Designing a minibinder against a bacterial polymerase nucleotidyl transferase domain-containing protein

The target is a bacterial polymerase nucleotidyl transferase domain-containing protein.

Target sequence: MTVPVGKSLRPAIQRIADELKPEKIILFGSYAYGTPNSHSDVDLLVVLKTNTSLKERSWKVSRLLLPRPFPVDILVKTPKELETALRSGDFFLKEIMTRGKVLYERNK

Starting binder, 64 residues: PPGPPMSVAEFSAIFDPILDKVDDAEAERMFNAVKAIDTSSELGRNFQQGFMEAPKRRYIRRHQ

Predicted complex (target, then binder):
Amino acid sequence: MTVPVGKSLRPAIQRIADELKPEKIILFGSYAYGTPNSHSDVDLLVVLKTNTSLKERSWKVSRLLLPRPFPVDILVKTPKELETALRSGDFFLKEIMTRGKVLYERNK
Amino acid sequence: PPGPPMSVAEFSAIFDPILDKVDDAEAERMFNAVKAIDTSSELGRNFQQGFMEAPKRRYIRRHQ
């Protein structure tokens, strides 16, 4: 169940949306389709148009999650990287896109 | 009765090297088989829980 995470995540999701203008933010992993416990990380995929390095884009998102009441793992992919990976049969990203919970999408 | 369930760290030390040696098609088949394990038993539930994070760990190692 994601009840306490939902309340804690909303301000951080809004900060990311306001500052970085991503296309989507998707919750995946235990909190989306597993059985989370008190030690589970929150897993987020952020789909963001950018030309910066993987390290730099991850840092940009991570700093907007501070302060946080829970551990969060973040993947940041551009729309092109996501499209290319899905076309190539990337089962990990495919599962996120089919089973993940969209927490934010730019066009509502 | 068996001992306590294996931790994620113990699971990853045993299974991550195996998962790293197979290609994505074979890894996907293995993860789908784990998802299909009967969870009415404690053994089945513990096995699935140990593999919960394995797809993410494998992905990160292969795409860093």

Every structure and outcome described here is a model's prediction, and none comes from experiment.

Compared with the starting binder, our first parent, the design carrying Lys35His shows a predicted loss of affinity. Lys35, on the binder's second helix, forms a salt bridge with target Glu95, close to target Arg99. Histidine is shorter and mostly neutral, so it probably cannot keep that bridge, though the mutant cannot be placed reliably on the target. The parent stays.

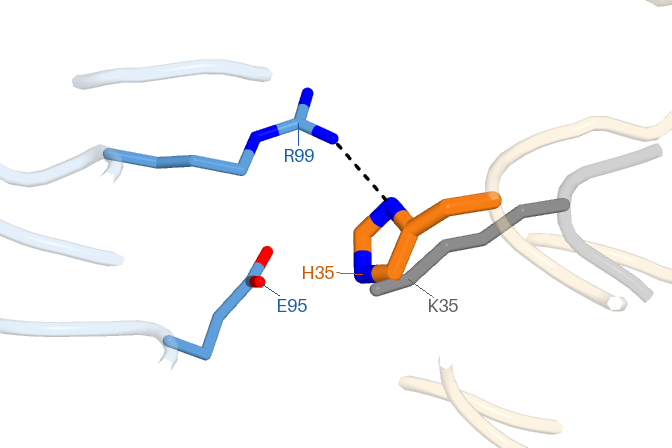
Lys35His with target Glu95 and Arg99; in the close-ups the old side chain is gray, the new one orange and target residues blue. Each close-up shows one of several predicted models, with close polar atoms joined by dashes; the text goes by what most predictions agree on, which may be fewer bonds.

With Lys56His, affinity is predicted to fall. Lys56, on the binder's third helix, lies against target Phe92 and pairs with target Asp43 and Asp73. The mutant's position is uncertain, but a long, positive side chain suits such an acidic patch, and histidine likely lacks both the reach and the charge. Lys56 is kept.

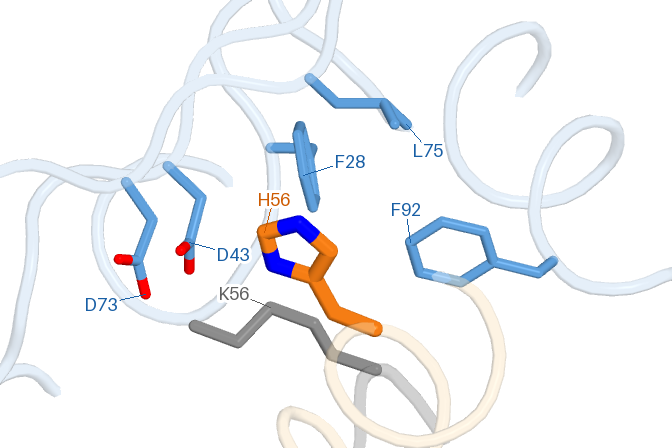
Lys56His with target Phe28, Asp43, Asp73, Leu75 and Phe92.

The computed effect of Glu28Asp on binding is unfavorable. From the second helix, Glu28 rests on target Phe91 and makes a salt bridge with target Lys94. Aspartate keeps the charge but is a methylene shorter, which suggests that reach matters, although there is no dependable model of this complex to confirm it. The parent is unchanged.

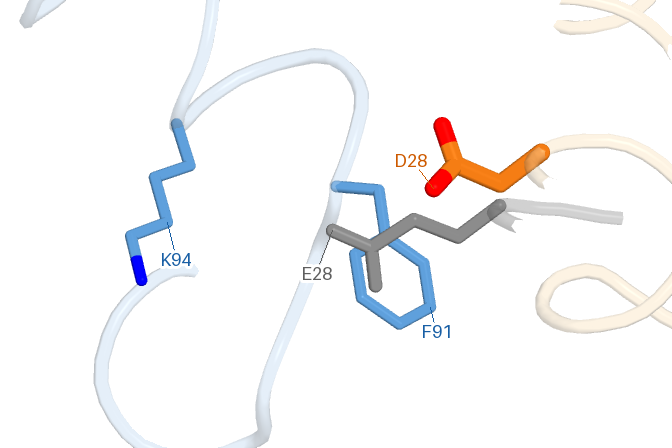
Glu28Asp with target Phe91 and Lys94.

The Gln49Glu + Met52Arg design has improved predicted binding. Both third-helix residues previously only grazed the target, Gln49 at its Thr35 and Asn37, Met52 at its Ser30 and Gly34. Now Glu49 hydrogen-bonds to target Asn37, and Arg52 to target Ser30 and Ser40. This polar surface seems to reward hydrogen-bonding partners, but the credit cannot be divided between the mutations. The double mutant becomes the parent.

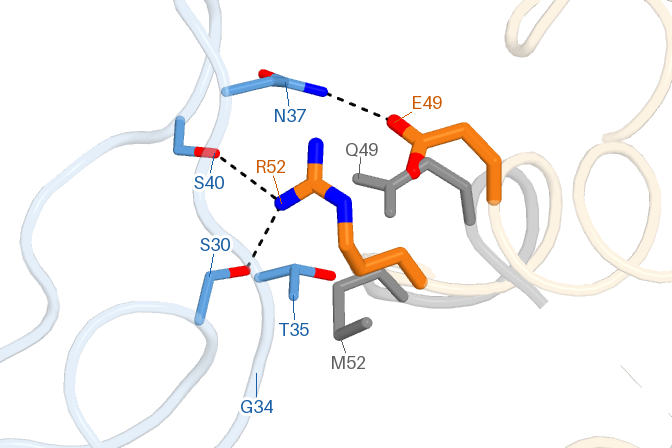
Gln49Glu + Met52Arg with target Ser30, Gly34, Thr35, Asn37 and Ser40.

Lys35Arg + Tyr59Val makes modelled binding far weaker. In the parent, Tyr59 on the third helix sits against target Lys77, Phe92 and Leu93 and hydrogen-bonds to that lysine. Valine is probably too small to cover this surface, while arginine keeps the charge at position 35 but may fit less well beside target Glu95 and Arg99. No reliable arrangement emerges for the mutant, and either change could be responsible. Neither is kept.

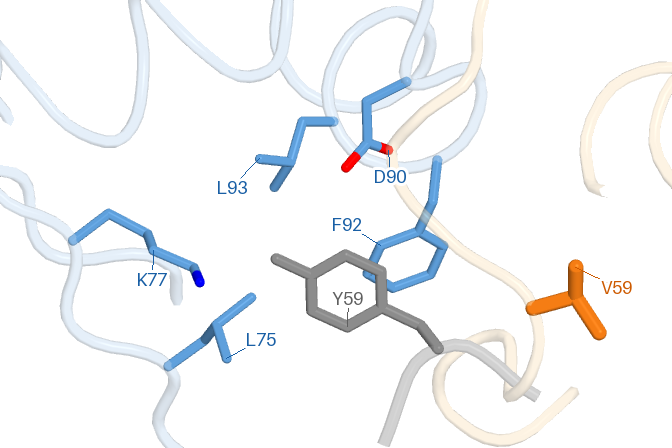
Tyr59Val, laid onto the earlier design's pose, with target Leu75, Lys77, Asp90, Phe92 and Leu93.

The calculations indicate that Arg58Val strongly disfavors complex formation. Arg58 only brushes target Phe91, and the mutant's placement is unresolved, so the contacts do not explain so large a loss. One possibility is that a beta-branched valine unsettles the third helix, which carries much of the interface. Arg58 stays.

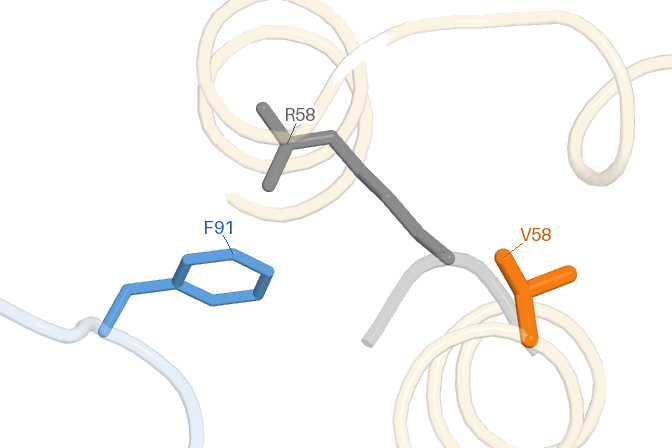
Arg58Val with target Phe91.

Relative to the parent, the binder carrying Pro5Val shows essentially no change in predicted affinity. Position 5 lies in a binder loop, and neither side chain makes lasting contact with the target. The mutation is not carried forward.

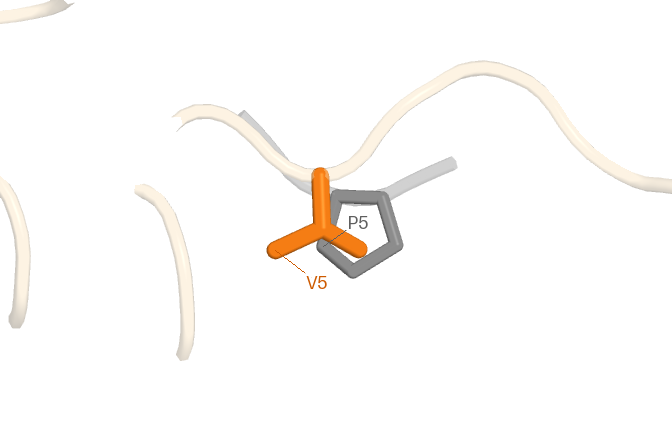
Pro5Val, with no target residue near enough to draw.

As a result of Pro55Leu, predicted affinity rises sharply. Pro55, in the third helix, touched target Phe92, whereas leucine lies against both Phe91 and Phe92. The larger hydrophobic side chain plausibly covers these rings better, and removing a proline may also steady the helix. The rest of the interface adjusts: binder Phe31 reaches target Glu95, and Glu49 trades its hydrogen bond with target Asn37 for bonds to Ser30 and the Thr35 backbone. Binder Asp24 leaves target Phe91, and Tyr59 loses its hydrogen bond to target Lys77. This design is the new parent.

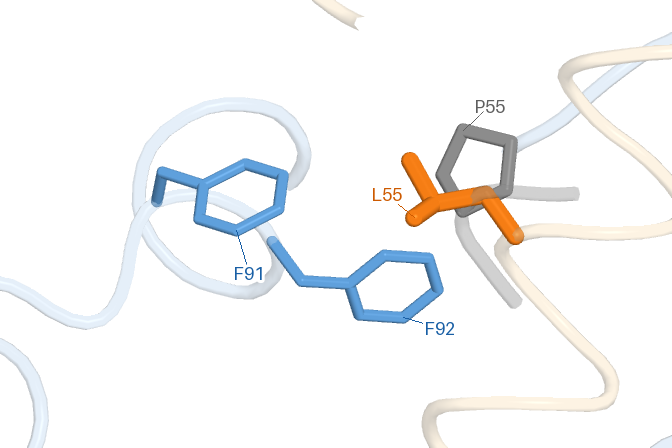
Pro55Leu with target Phe91 and Phe92.

For Glu49His, the predicted effect on binding is unfavorable. Glu49 nestles against target Gly34 and Thr35, hydrogen-bonding to Ser30 and to Thr35, backbone included. Histidine retains only the bond to Ser30, and binder Arg52 comes away from target Gly29. Losing hold of the Thr35 loop is the likely cost, and Glu49 remains.

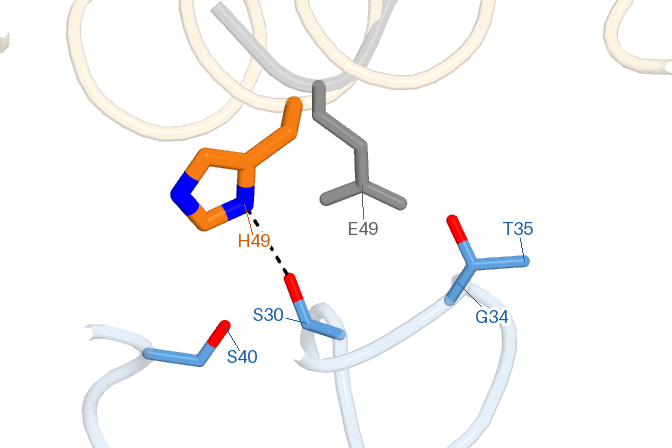
Glu49His with target Ser30, Gly34, Thr35 and Ser40.

In modelled binding, the Glu49Gln design is about unchanged. The restored glutamine keeps the hydrogen bonds to target Thr35 and its backbone, though not to Ser30, while binder Arg52 leaves target Gly29 and gains a salt bridge with target Glu95. In this background, hydrogen bonding to Thr35 appears to matter more than a negative charge. The parent keeps Glu49.

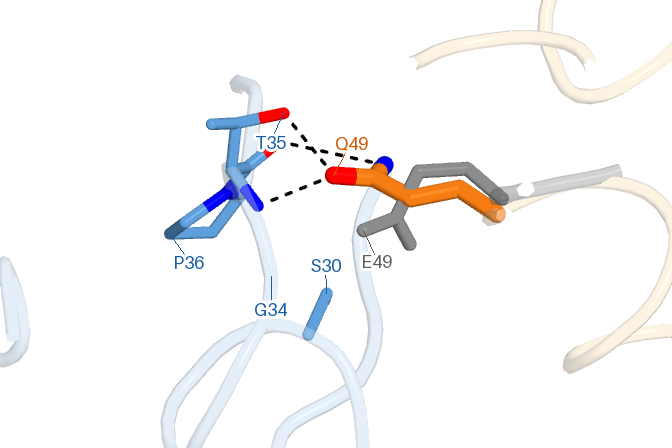
Glu49Gln with target Ser30, Gly34, Thr35 and Pro36.

Phe31Met makes predicted binding stronger. This second-helix position contacts target Phe91 and Glu95 with either side chain, so the visible gains are among its neighbors: binder Asp24 returns to Phe91, and Lys35 settles against target Glu95 and Arg99. A flexible methionine may let the helix seat more closely than a rigid ring does. This design takes over as the parent.

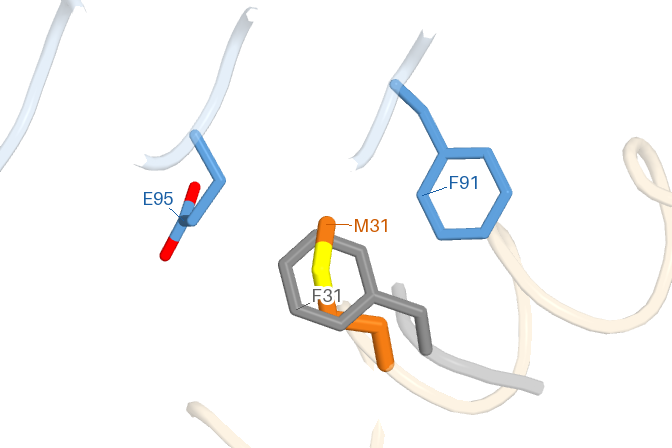
Phe31Met with target Phe91 and Glu95.

By the calculations, Asp16Glu is roughly neutral toward complex formation. Position 16 is on the binder's first helix, and neither acid engages the target consistently. Binder Glu53 is no longer close to the like charge of target Asp43, and Lys56 loses its packing against target Asp73, shifts that may be minor or may cancel. Asp16 is retained.

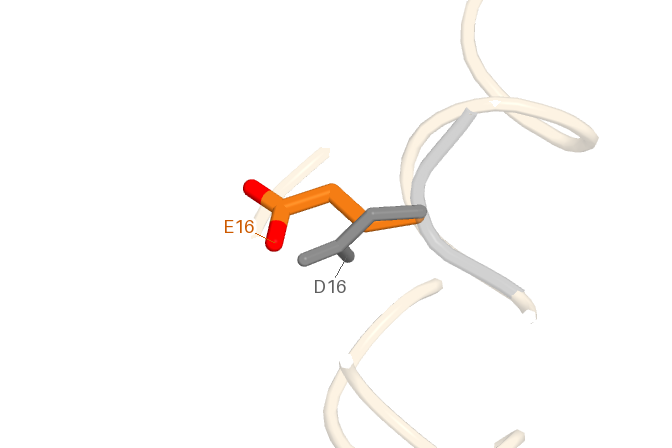
Asp16Glu, with no target residue near enough to draw.

Against the parent, the binder carrying Met30Leu shows a large loss of predicted affinity. Neither residue at this second-helix position has a persistent contact with the target, so the interface offers no explanation. Methionine may support the binder's own fold in a way that branched leucine cannot, but that is conjecture. Met30 stays.

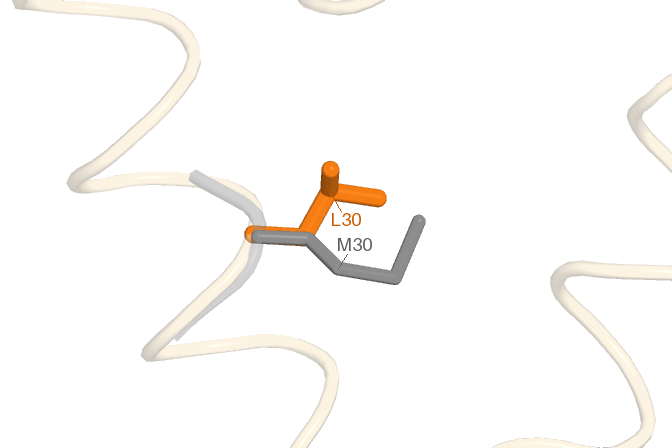
Met30Leu, with no target residue near enough to draw.

With Pro17Ala, little predicted affinity is gained or lost. This first-helix position holds no regular contact with the target before or after. Binder Tyr59 slips off target Lys77, apparently at little cost. Replacing a helical proline is evidently no guarantee of a gain, and the parent stands.

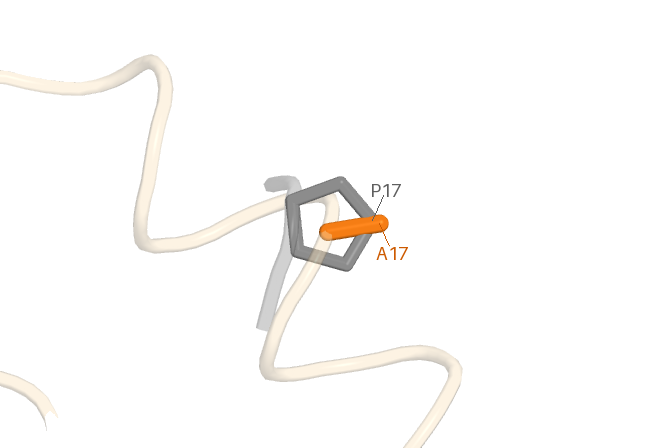
Pro17Ala, with no target residue near enough to draw.

The effect of Tyr59His on binding is computed to be unfavorable. In this parent, Tyr59 spans target Leu75, Lys77, Asp90, Phe92 and Leu93 and hydrogen-bonds to Asp90. Histidine reaches only Phe92 and Leu93, and packing is also lost between binder Glu49 and target Thr35 and between binder Lys56 and target Asp43. The site seems to need the larger ring, perhaps with its hydroxyl. Tyr59 is kept.

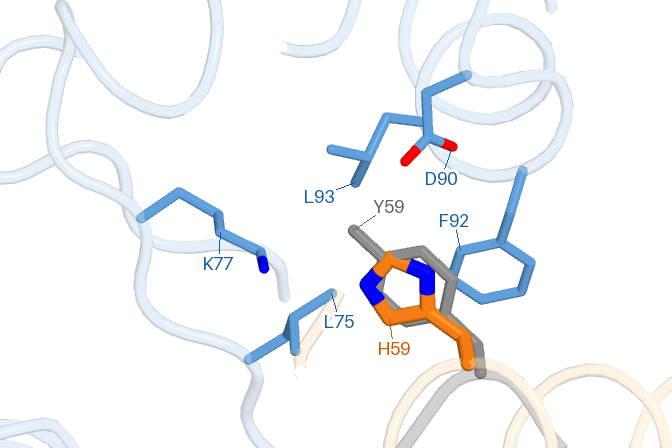
Tyr59His with target Leu75, Lys77, Asp90, Phe92 and Leu93.

The Glu49Asn + Leu55Asp design is severely impaired in predicted binding. The shorter Asn49 scarcely reaches target Thr35 and loses the hydrogen bonds there, while Asp55 only skims target Phe91 and Phe92, an unwelcoming surface for a carboxylate. Binder Asp24 and Ala27 also leave Phe91, and Met31 leaves target Glu95. New contacts from binder Arg52, Lys56 and Ile60 to target Glu95, Phe28 and Asp73, respectively, do not compensate. Both mutations plausibly contribute, but their shares are unknown, and neither is kept.

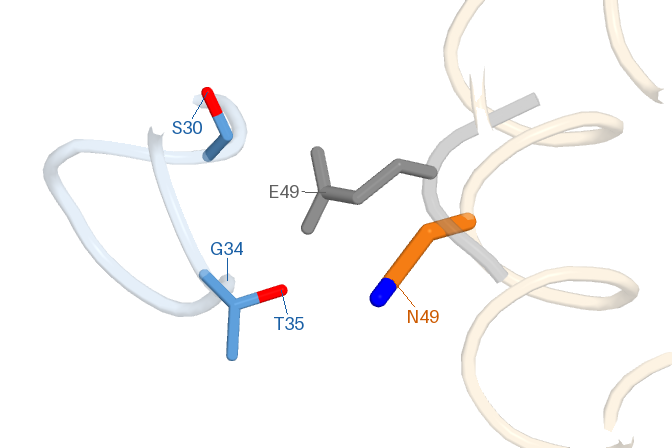
Glu49Asn with target Ser30, Gly34 and Thr35.

The best design overall is therefore Phe31Met + Gln49Glu + Met52Arg + Pro55Leu. It is predicted to bind far better than the starting binder, and its interface is modelled with confidence.

Final sequence: PPGPPMSVAEFSAIFDPILDKVDDAEAERMMNAVKAIDTSSELGRNFQEGFREALKRRYIRRHQ

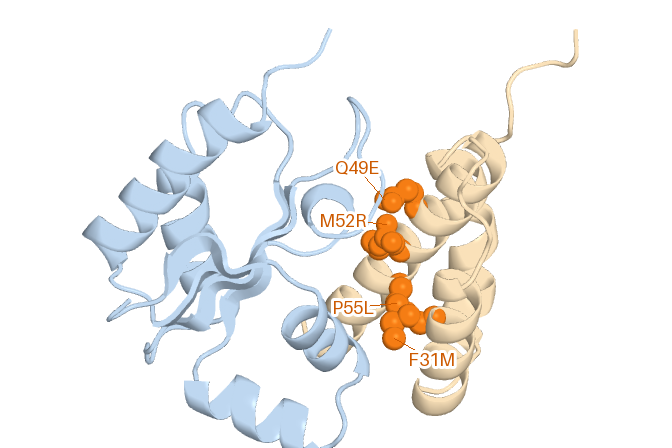
The whole final complex, with the target pale blue, the binder pale orange and the side chains that differ from the start as orange spheres.

The predictions favor a binder that covers target Phe91 and Phe92 with nonpolar surface. Leucine at binder position 55 meets both rings and gives the largest predicted gain. Binder Asp24, Ala27, Glu28 and Met31 gather around Phe91, with methionine preferred to phenylalanine at 31 and glutamate to aspartate at 28. At 59 the preference is for tyrosine, which is large enough to span the patch around target Phe92 and Leu93 and hydrogen-bond to Asp90.

Around this hydrophobic center, the predictions favor long polar side chains on the binder: lysine at 56 for target Asp41, Asp43 and Asp73, lysine at 35 for target Glu95, and glutamate or glutamine at 49 for target Thr35. Binder Arg52 ends up against target Gly29 and Tyr33, though its contribution was never tested alone. The changes to avoid are histidine at binder positions 35, 49, 56 or 59 and, on the less certain evidence of paired mutations, valine at 59, asparagine at 49 or aspartate at 55. Binder Met30 and Arg58 are also worth keeping: they make little or no contact with the target, yet the replacement tried at each brings a large predicted loss.